The target is the flagellar protein FlgN: MNTKLGKILAEISAGELIDKITILEIKKVKITSKDKLIEIEKELLSLNKTMKDFISDDSKIAKFISDLKNINLKLWDIEDGKRMAEKNNDFSKKFIELARNVYKFNDERAKIKLAINNTLGSNIKEVKSYE

The starting binder is a nanobody: QVQLVESGGGLVQAGGSLRLSCAASRRWVLLFPTAWFRQAPGKEREFVAKIEWDGKTTTYGDSVKGRFTISRDNAEYLVYLQMDSLKPEDTAVYYCAALGAPRYLTSPEGYYYWGQGTQVTVSS

Co-folded model of the target and the binder:
């Protein structure tokens, strides 16, 4: 009897995998809801297995992981700030500053993910818009 | 293939101190949640301490709380267990475990990498 959806498998880049893991690790220490933490752990167990099985050792990768963790922490703090501004019926100038910083750090995040992909020779590499 | 290697074990008198360290063949492994477990002869493996990815969020087993400190050196990619005020009951093989995801459980099942262990013996 197949009443439950099985695993959904999709190939992603090395940079995307590592990015997802760092975001989940931030959530694990920031979020207090038990139900949400159960889902975070389930996803981490799955992605950590993929990390174990496929991510090779490279002298640069540890620094890229550290840089991604720092960028995603900054983005987390900005998202908290935006939610607080909405809750308090925001001062428009402060909200615009937060939104501009999101673009800045998302650009940096994309650069780090691309660097991971190039360094590890990822089969999938996300396409970026040209300027 | 990832290998975790514990070092710093040995013989020490009660009341003394030791510092264990854990290194990985793949340095990035120890940037992720890392724990120490121990196993005394005839006993099951016991949780000792855990450090999360942020290097700040820590959890300790009740029997070592206040005496042991887990820390991570981000520059050297090493995880340490500082063991102070050692007791004969702390005598065990100490294992480093890494790439763990457990949320509120301190059980071995959530860790993908394990070291071979280092012996700590605390004499009376």
């Amino acid at each position: 009897m197949n009443t439950k959806l099985g695993k959904i498998l999709a190939e992603i880049s090395a940079g995307e995998l590592i990015d997802k893991i760092t975001i989940l690790e931030i959530k694990k220490v920031k979020i207090t809801s038990k139900d949400k933490l159960i889902e975070i752990e389930k996803e981490l167990l799955s992605l950590n297995k993929t990390m174990k099985d496929f991510i090779s050792d490279d002298s640069k990768i540890a620094k890229f992981i550290s840089d991604l963790k720092n960028i995603n922490l900054k983005l987390w703090d900005i998202e908290d700030g935006k939610r607080m501004a909405e809750k308090n019926n925001d001062f428009s100038k402060k909200f615009i500053e937060l939104a501009r910083n999101v673009y800045k750090f998302n650009d940096e995040r994309a650069k780090i993910k691309l660097a991971i992909n190039n360094t590890l020779g990822s089969n999938i590499k996300e396409v970026k818009s040209y300027e | 293939q990832v290998q975790l290697v514990e070092s710093g074990g040995g013989l020490v008198q009660a009341g003394g101190s030791l510092r264990l360290s854990c290194a990985a063949s793949r340095r990035w492994v120890l940037l992720f949640p890392t724990a120490w477990f121990r196993q005394a002869p005839g006993k099951e493996r016991e949780f000792v301490a855990k450090i999360e990815w942020d290097g700040k969020t820590t959890t300790y087993g009740d029997s070592v709380k206040g005496r042991f400190t887990i820390s991570r050196d981000n520059a050297e990619y090493l995880v340490y267990l500082q063991m102070d005020s050692l007791k004969p009951e702390d005598t065990a093989v100490y294992y480093c475990a890494a790439l763990g995801a457990p949320r509120y459980l301190t059980s071995p099942e959530g860790y993908y990498y394990w070291g071979q262990g280092t012996q700590v013996t605390v004499s009376s």

The site is mostly helical. It includes a hydrophobic patch formed by FlgN's I21, M51, I55, A62 and I65, and a stretch from L44 to K52 that mixes leucines with polar residues. The nanobody meets the first with CDR1 and the second with CDR3, while CDR2 lies near the target's E25, K28 and V29. Residues are numbered sequentially along each chain, not by an antibody scheme.

All structures and binding outcomes here are computed predictions, and none has been measured. Each round makes a swap in the nanobody's parent sequence, the best design up to that point.

## Round 1: Y104R

Y104R, in CDR3, gives a poorer predicted binder. The tyrosine rests against the target's K34, whereas the arginine finds no lasting partner. The loop's contacts also shift: G100 gains a backbone hydrogen bond to FlgN's N48 and P102 meets its E41, but A101 leaves the target's L44 and R103 loses its backbone bond to E41. These losses may outweigh the gains.

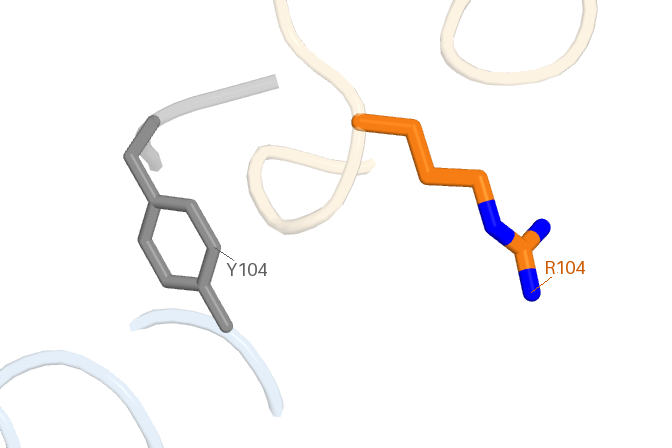
Y104R, with the old binder laid onto the new pose, the old side chain gray and the new one orange; target residues, blue in the close-ups, are too distant to be drawn here. Throughout, dashed lines are the polar contacts of just the one model drawn; a bond that most other predictions lack is treated as absent in the text.

## Round 2: Y112R

With Y112R, also in CDR3, the nanobody is a far poorer predicted binder. The tyrosine lies along the target's L45, N48, K49 and K52 and hydrogen-bonds to the L45 backbone. The variant cannot be placed with confidence, plausibly because arginine removes the ring and brings positive charge beside lysines.

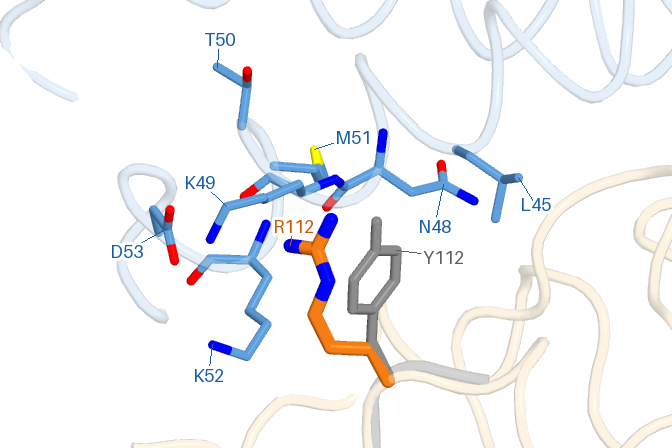
Y112R laid onto the parent's pose, with target residues including L45, N48, K49 and K52.

## Round 3: W53R

The CDR2 swap W53R produces a much poorer predicted binder. The tryptophan covers FlgN's E25, I26 and K69, with hydrogen bonds involving the E25 backbone and K69. No reliable arrangement emerges with arginine. Although it could in principle pair with E25, it probably cannot replace the broad ring surface.

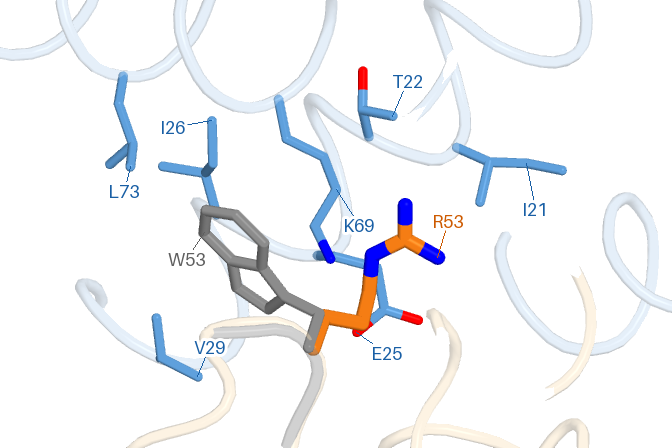
W53R laid onto the parent's pose, with target residues including E25, I26 and K69.

## Round 4: Y113H

Y113H, in CDR3, is a far poorer predicted binder. The tyrosine touches only the target's K52, yet histidine leaves the complex uncertain. A smaller ring may cover the lysine less well, but this contact hardly explains so large a loss.

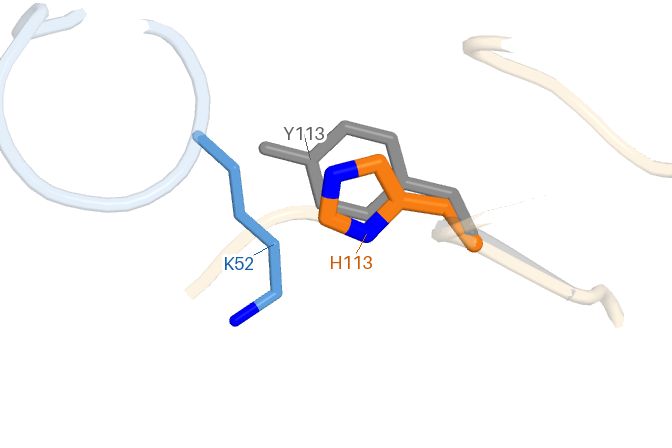
Y113H laid onto the parent's pose, beside the target's K52.

## Round 5: W28I

In CDR1, W28I yields a much poorer predicted binder. The tryptophan sits among FlgN's M51, I55, I61, A62 and I65, and the variant has no dependable placement. Isoleucine is hydrophobic too, which suggests that this patch calls for size and shape as well.

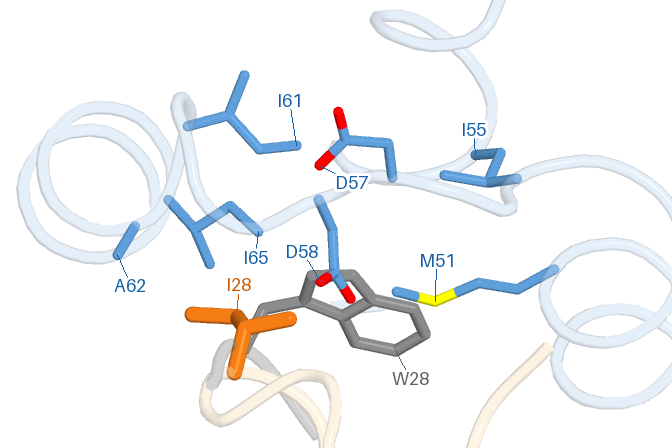
W28I, with target residues including M51, I55, I61, A62 and I65.

## Round 6: P102M

P102M, in CDR3, makes a better predicted binder. Proline only grazes the target's K28 and E41, while methionine settles against E41. The binder's R103 gains a hydrogen bond to the target's K28 backbone, and its D54 replaces T57 against FlgN's V29. A longer side chain and a freer backbone may let the loop sit more closely. The variant becomes the parent sequence.

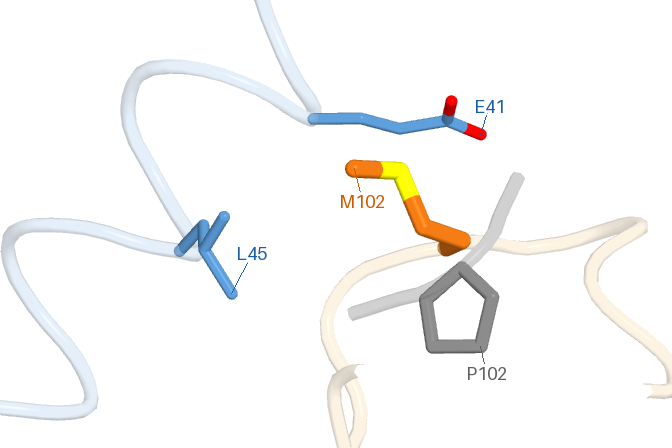
P102M, with the target's E41 and L45.

## Round 7: F32W

The CDR1 swap F32W leaves a far poorer predicted binder. Both rings touch FlgN's I21, M51 and I65, but tryptophan gives up the contact with E25 and hydrogen-bonds to N48. Elsewhere, the binder's L99 reaches the target's K52, and G100 loses its backbone bond to the target's K28. The larger ring may disturb the fit of neighboring CDR3 despite the new bond.

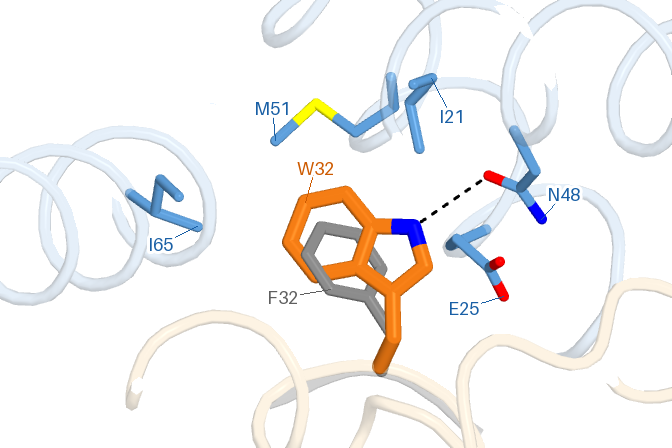
F32W, with the target's I21, E25, N48, M51 and I65.

## Round 8: A101K

A much poorer predicted binder results from A101K in CDR3. The alanine nestles against the target's L44 and L45, and its backbone hydrogen-bonds to the target's K28. With lysine, the binding geometry is unresolved. A long, charged side chain probably fits badly in this close, partly hydrophobic space.

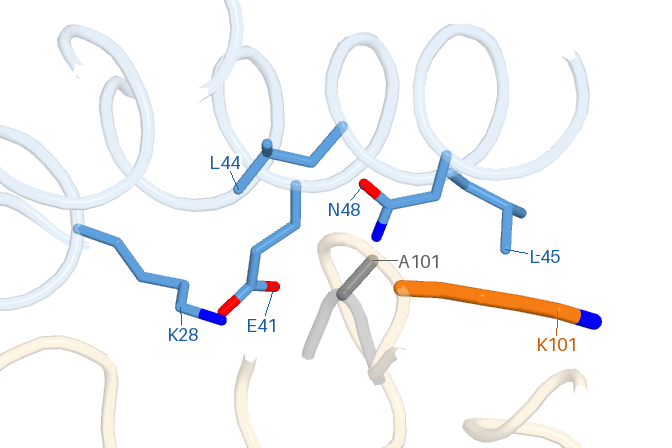
A101K laid onto the parent's pose, with the target's K28, E41, L44, L45 and N48.

## Round 9: Y104R

Y104R, now made alongside M102, gives a better predicted binder. In this parent the tyrosine lies against FlgN's L37, and arginine keeps that contact. The binder's K50 no longer sits close to the like charge of the target's K28, though W53 loses touch with FlgN's L73.

The contrast with round 1 suggests that the swap depends on its setting: with methionine at 102, the loop may hold arginine where it has a partner. Reduced repulsion could also help. P102M/Y104R is carried forward as the parent sequence.

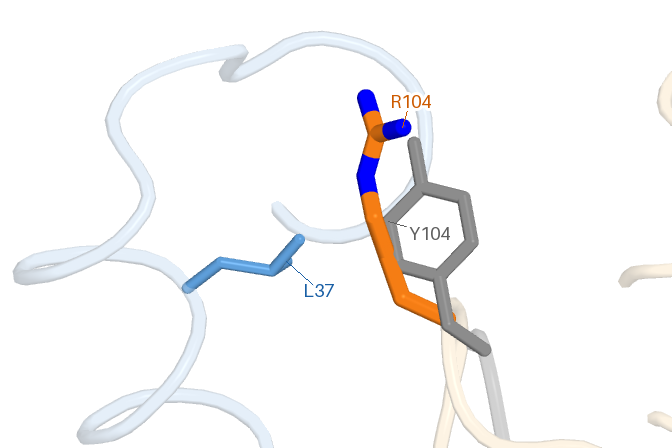
Y104R, with the target's L37.

## Round 10: R103E

Reversing a CDR3 charge with R103E makes a far poorer predicted binder. The arginine lies against the target's K28 and hydrogen-bonds to its backbone, while its own backbone bonds to FlgN's E41. The glutamate variant cannot be positioned reliably. Its side chain cannot donate a hydrogen bond to a backbone carbonyl and may be repelled by E41.

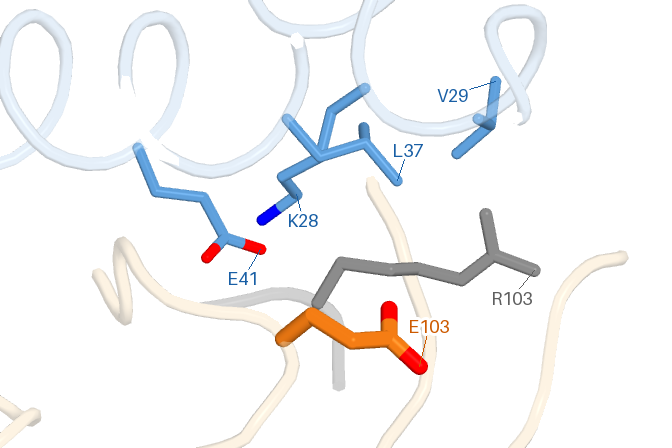
R103E, with the target's K28, V29, L37 and E41.

## Round 11: R27L

R27L, in CDR1, is a much poorer predicted binder. The arginine's backbone hydrogen-bonds to the target's D57, whereas leucine keeps no consistent contact. The binder's L31 also loses FlgN's A62, and W53 loses its T22. Since the missing bond comes from the backbone, the side chain may act indirectly, through loop shape or attraction to the acidic D57.

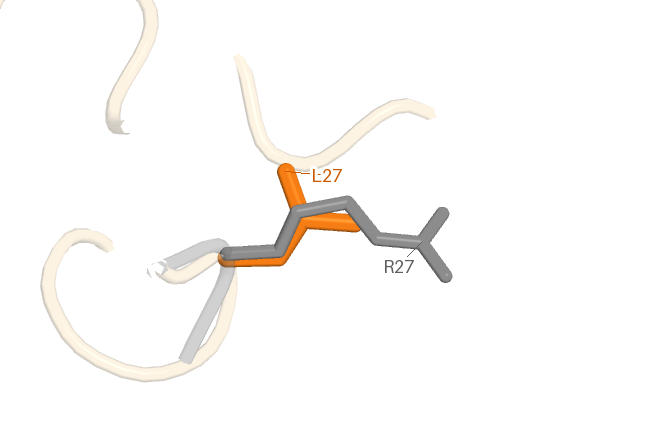
R27L, with the old binder laid onto the new pose and no target residue near enough to draw.

## Round 12: Y112D

Placing an acid in CDR3 with Y112D gives a far poorer predicted binder. Tyrosine still spans the target's L45, N48, K49 and K52 in the parent, and aspartate yields no trustworthy complex despite the nearby lysines. As both charges fare badly here, the likelier common cause is loss of the ring and its hydrogen bond to the L45 backbone.

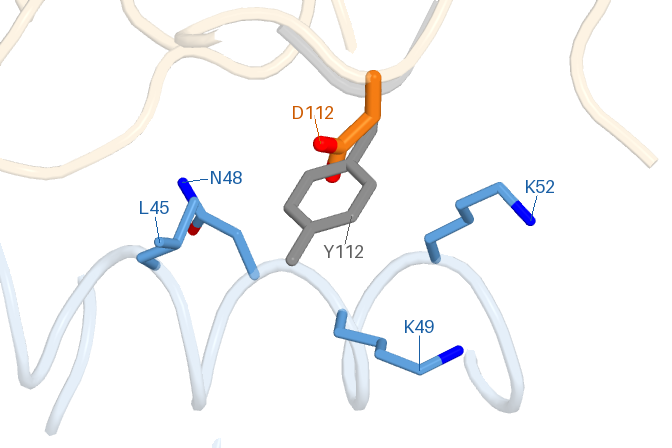
Y112D laid onto the parent's pose, with the target's L45, N48, K49 and K52.

## Round 13: W53N

With W53N in CDR2, the design is a much poorer predicted binder. The tryptophan now stretches across FlgN's T22, E25, I26 and K69, and asparagine leaves the nanobody's position in doubt. Neither this small polar residue nor the long, charged arginine substitutes, which points to the value of a wide aromatic face.

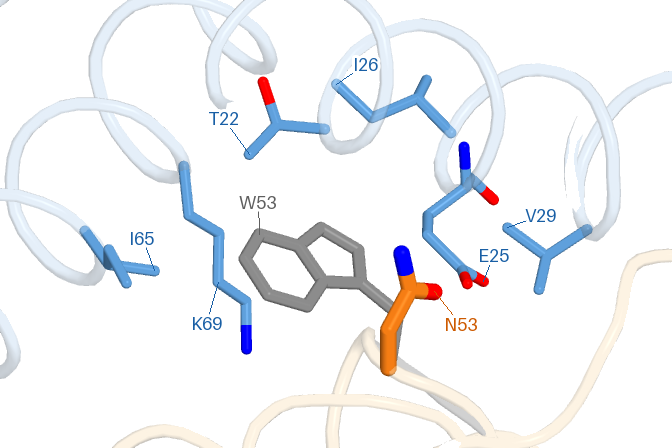
W53N laid onto the parent's pose, with target residues including T22, E25, I26 and K69.

## Round 14: L99R

The CDR3 swap L99R creates a far poorer predicted binder. Leucine leans on the target's N48, while the arginine variant has no convincing placement. Extra length and positive charge may be hard to accommodate near FlgN's K49 and K52.

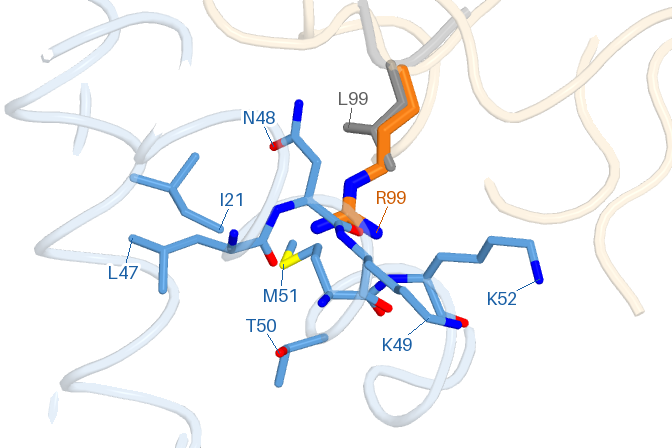
L99R laid onto the parent's pose, with target residues including N48, K49 and K52.

## Round 15: D54N

D54N, in CDR2, is about as good a predicted binder as its parent. Aspartate rests against the target's V29, and asparagine only brushes it. Neither the charge nor that contact seems to matter much, and the parent sequence is kept.

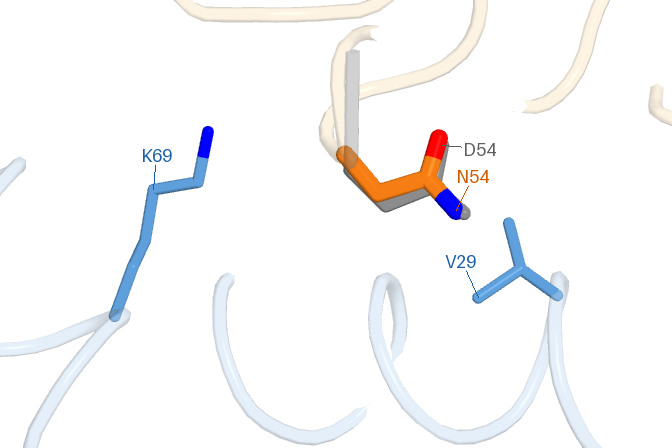
D54N, with the target's V29 and K69.

## The resulting design

The best design is P102M/Y104R, a far better predicted binder than the starting nanobody, with a confidently modelled interface.

Its sequence is: QVQLVESGGGLVQAGGSLRLSCAASRRWVLLFPTAWFRQAPGKEREFVAKIEWDGKTTTYGDSVKGRFTISRDNAEYLVYLQMDSLKPEDTAVYYCAALGAMRRLTSPEGYYYWGQGTQVTVSS

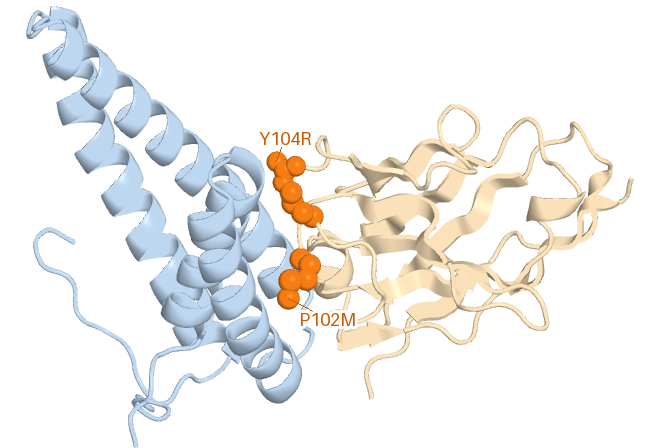
The whole final complex, with FlgN pale blue, the nanobody pale orange and the side chains of M102 and R104 as orange spheres.

## What FlgN asks of a binder

The predictions favor aromatic side chains of the right size at the main contacts. Tryptophan at binder position 28 and phenylalanine at 32 cover the target's hydrophobic patch around M51 and I65. Tryptophan at 53 spans FlgN's T22, E25, I26 and K69, and tyrosines at 112 and 113 lie against its L45 to K52 stretch.

In CDR3, they favor leucine at 99, a small alanine at 101 beside the target's L44 and L45, and methionine at 102 against its E41 and L45. Arginine is preferred at 103, where it bonds to the target's K28 backbone, and at 27 in CDR1, near FlgN's D57. At 104, arginine helps only in the design carrying M102. Position 54 accepts aspartate or asparagine.

The changes to avoid, on these predictions, are shrinking the rings at 28, 53 or 113, enlarging the one at 32, and putting long basic residues at 99 or 101. Although the site is rich in charged residues, trading the ring at 53 or 112 for a potential salt bridge is also disfavored.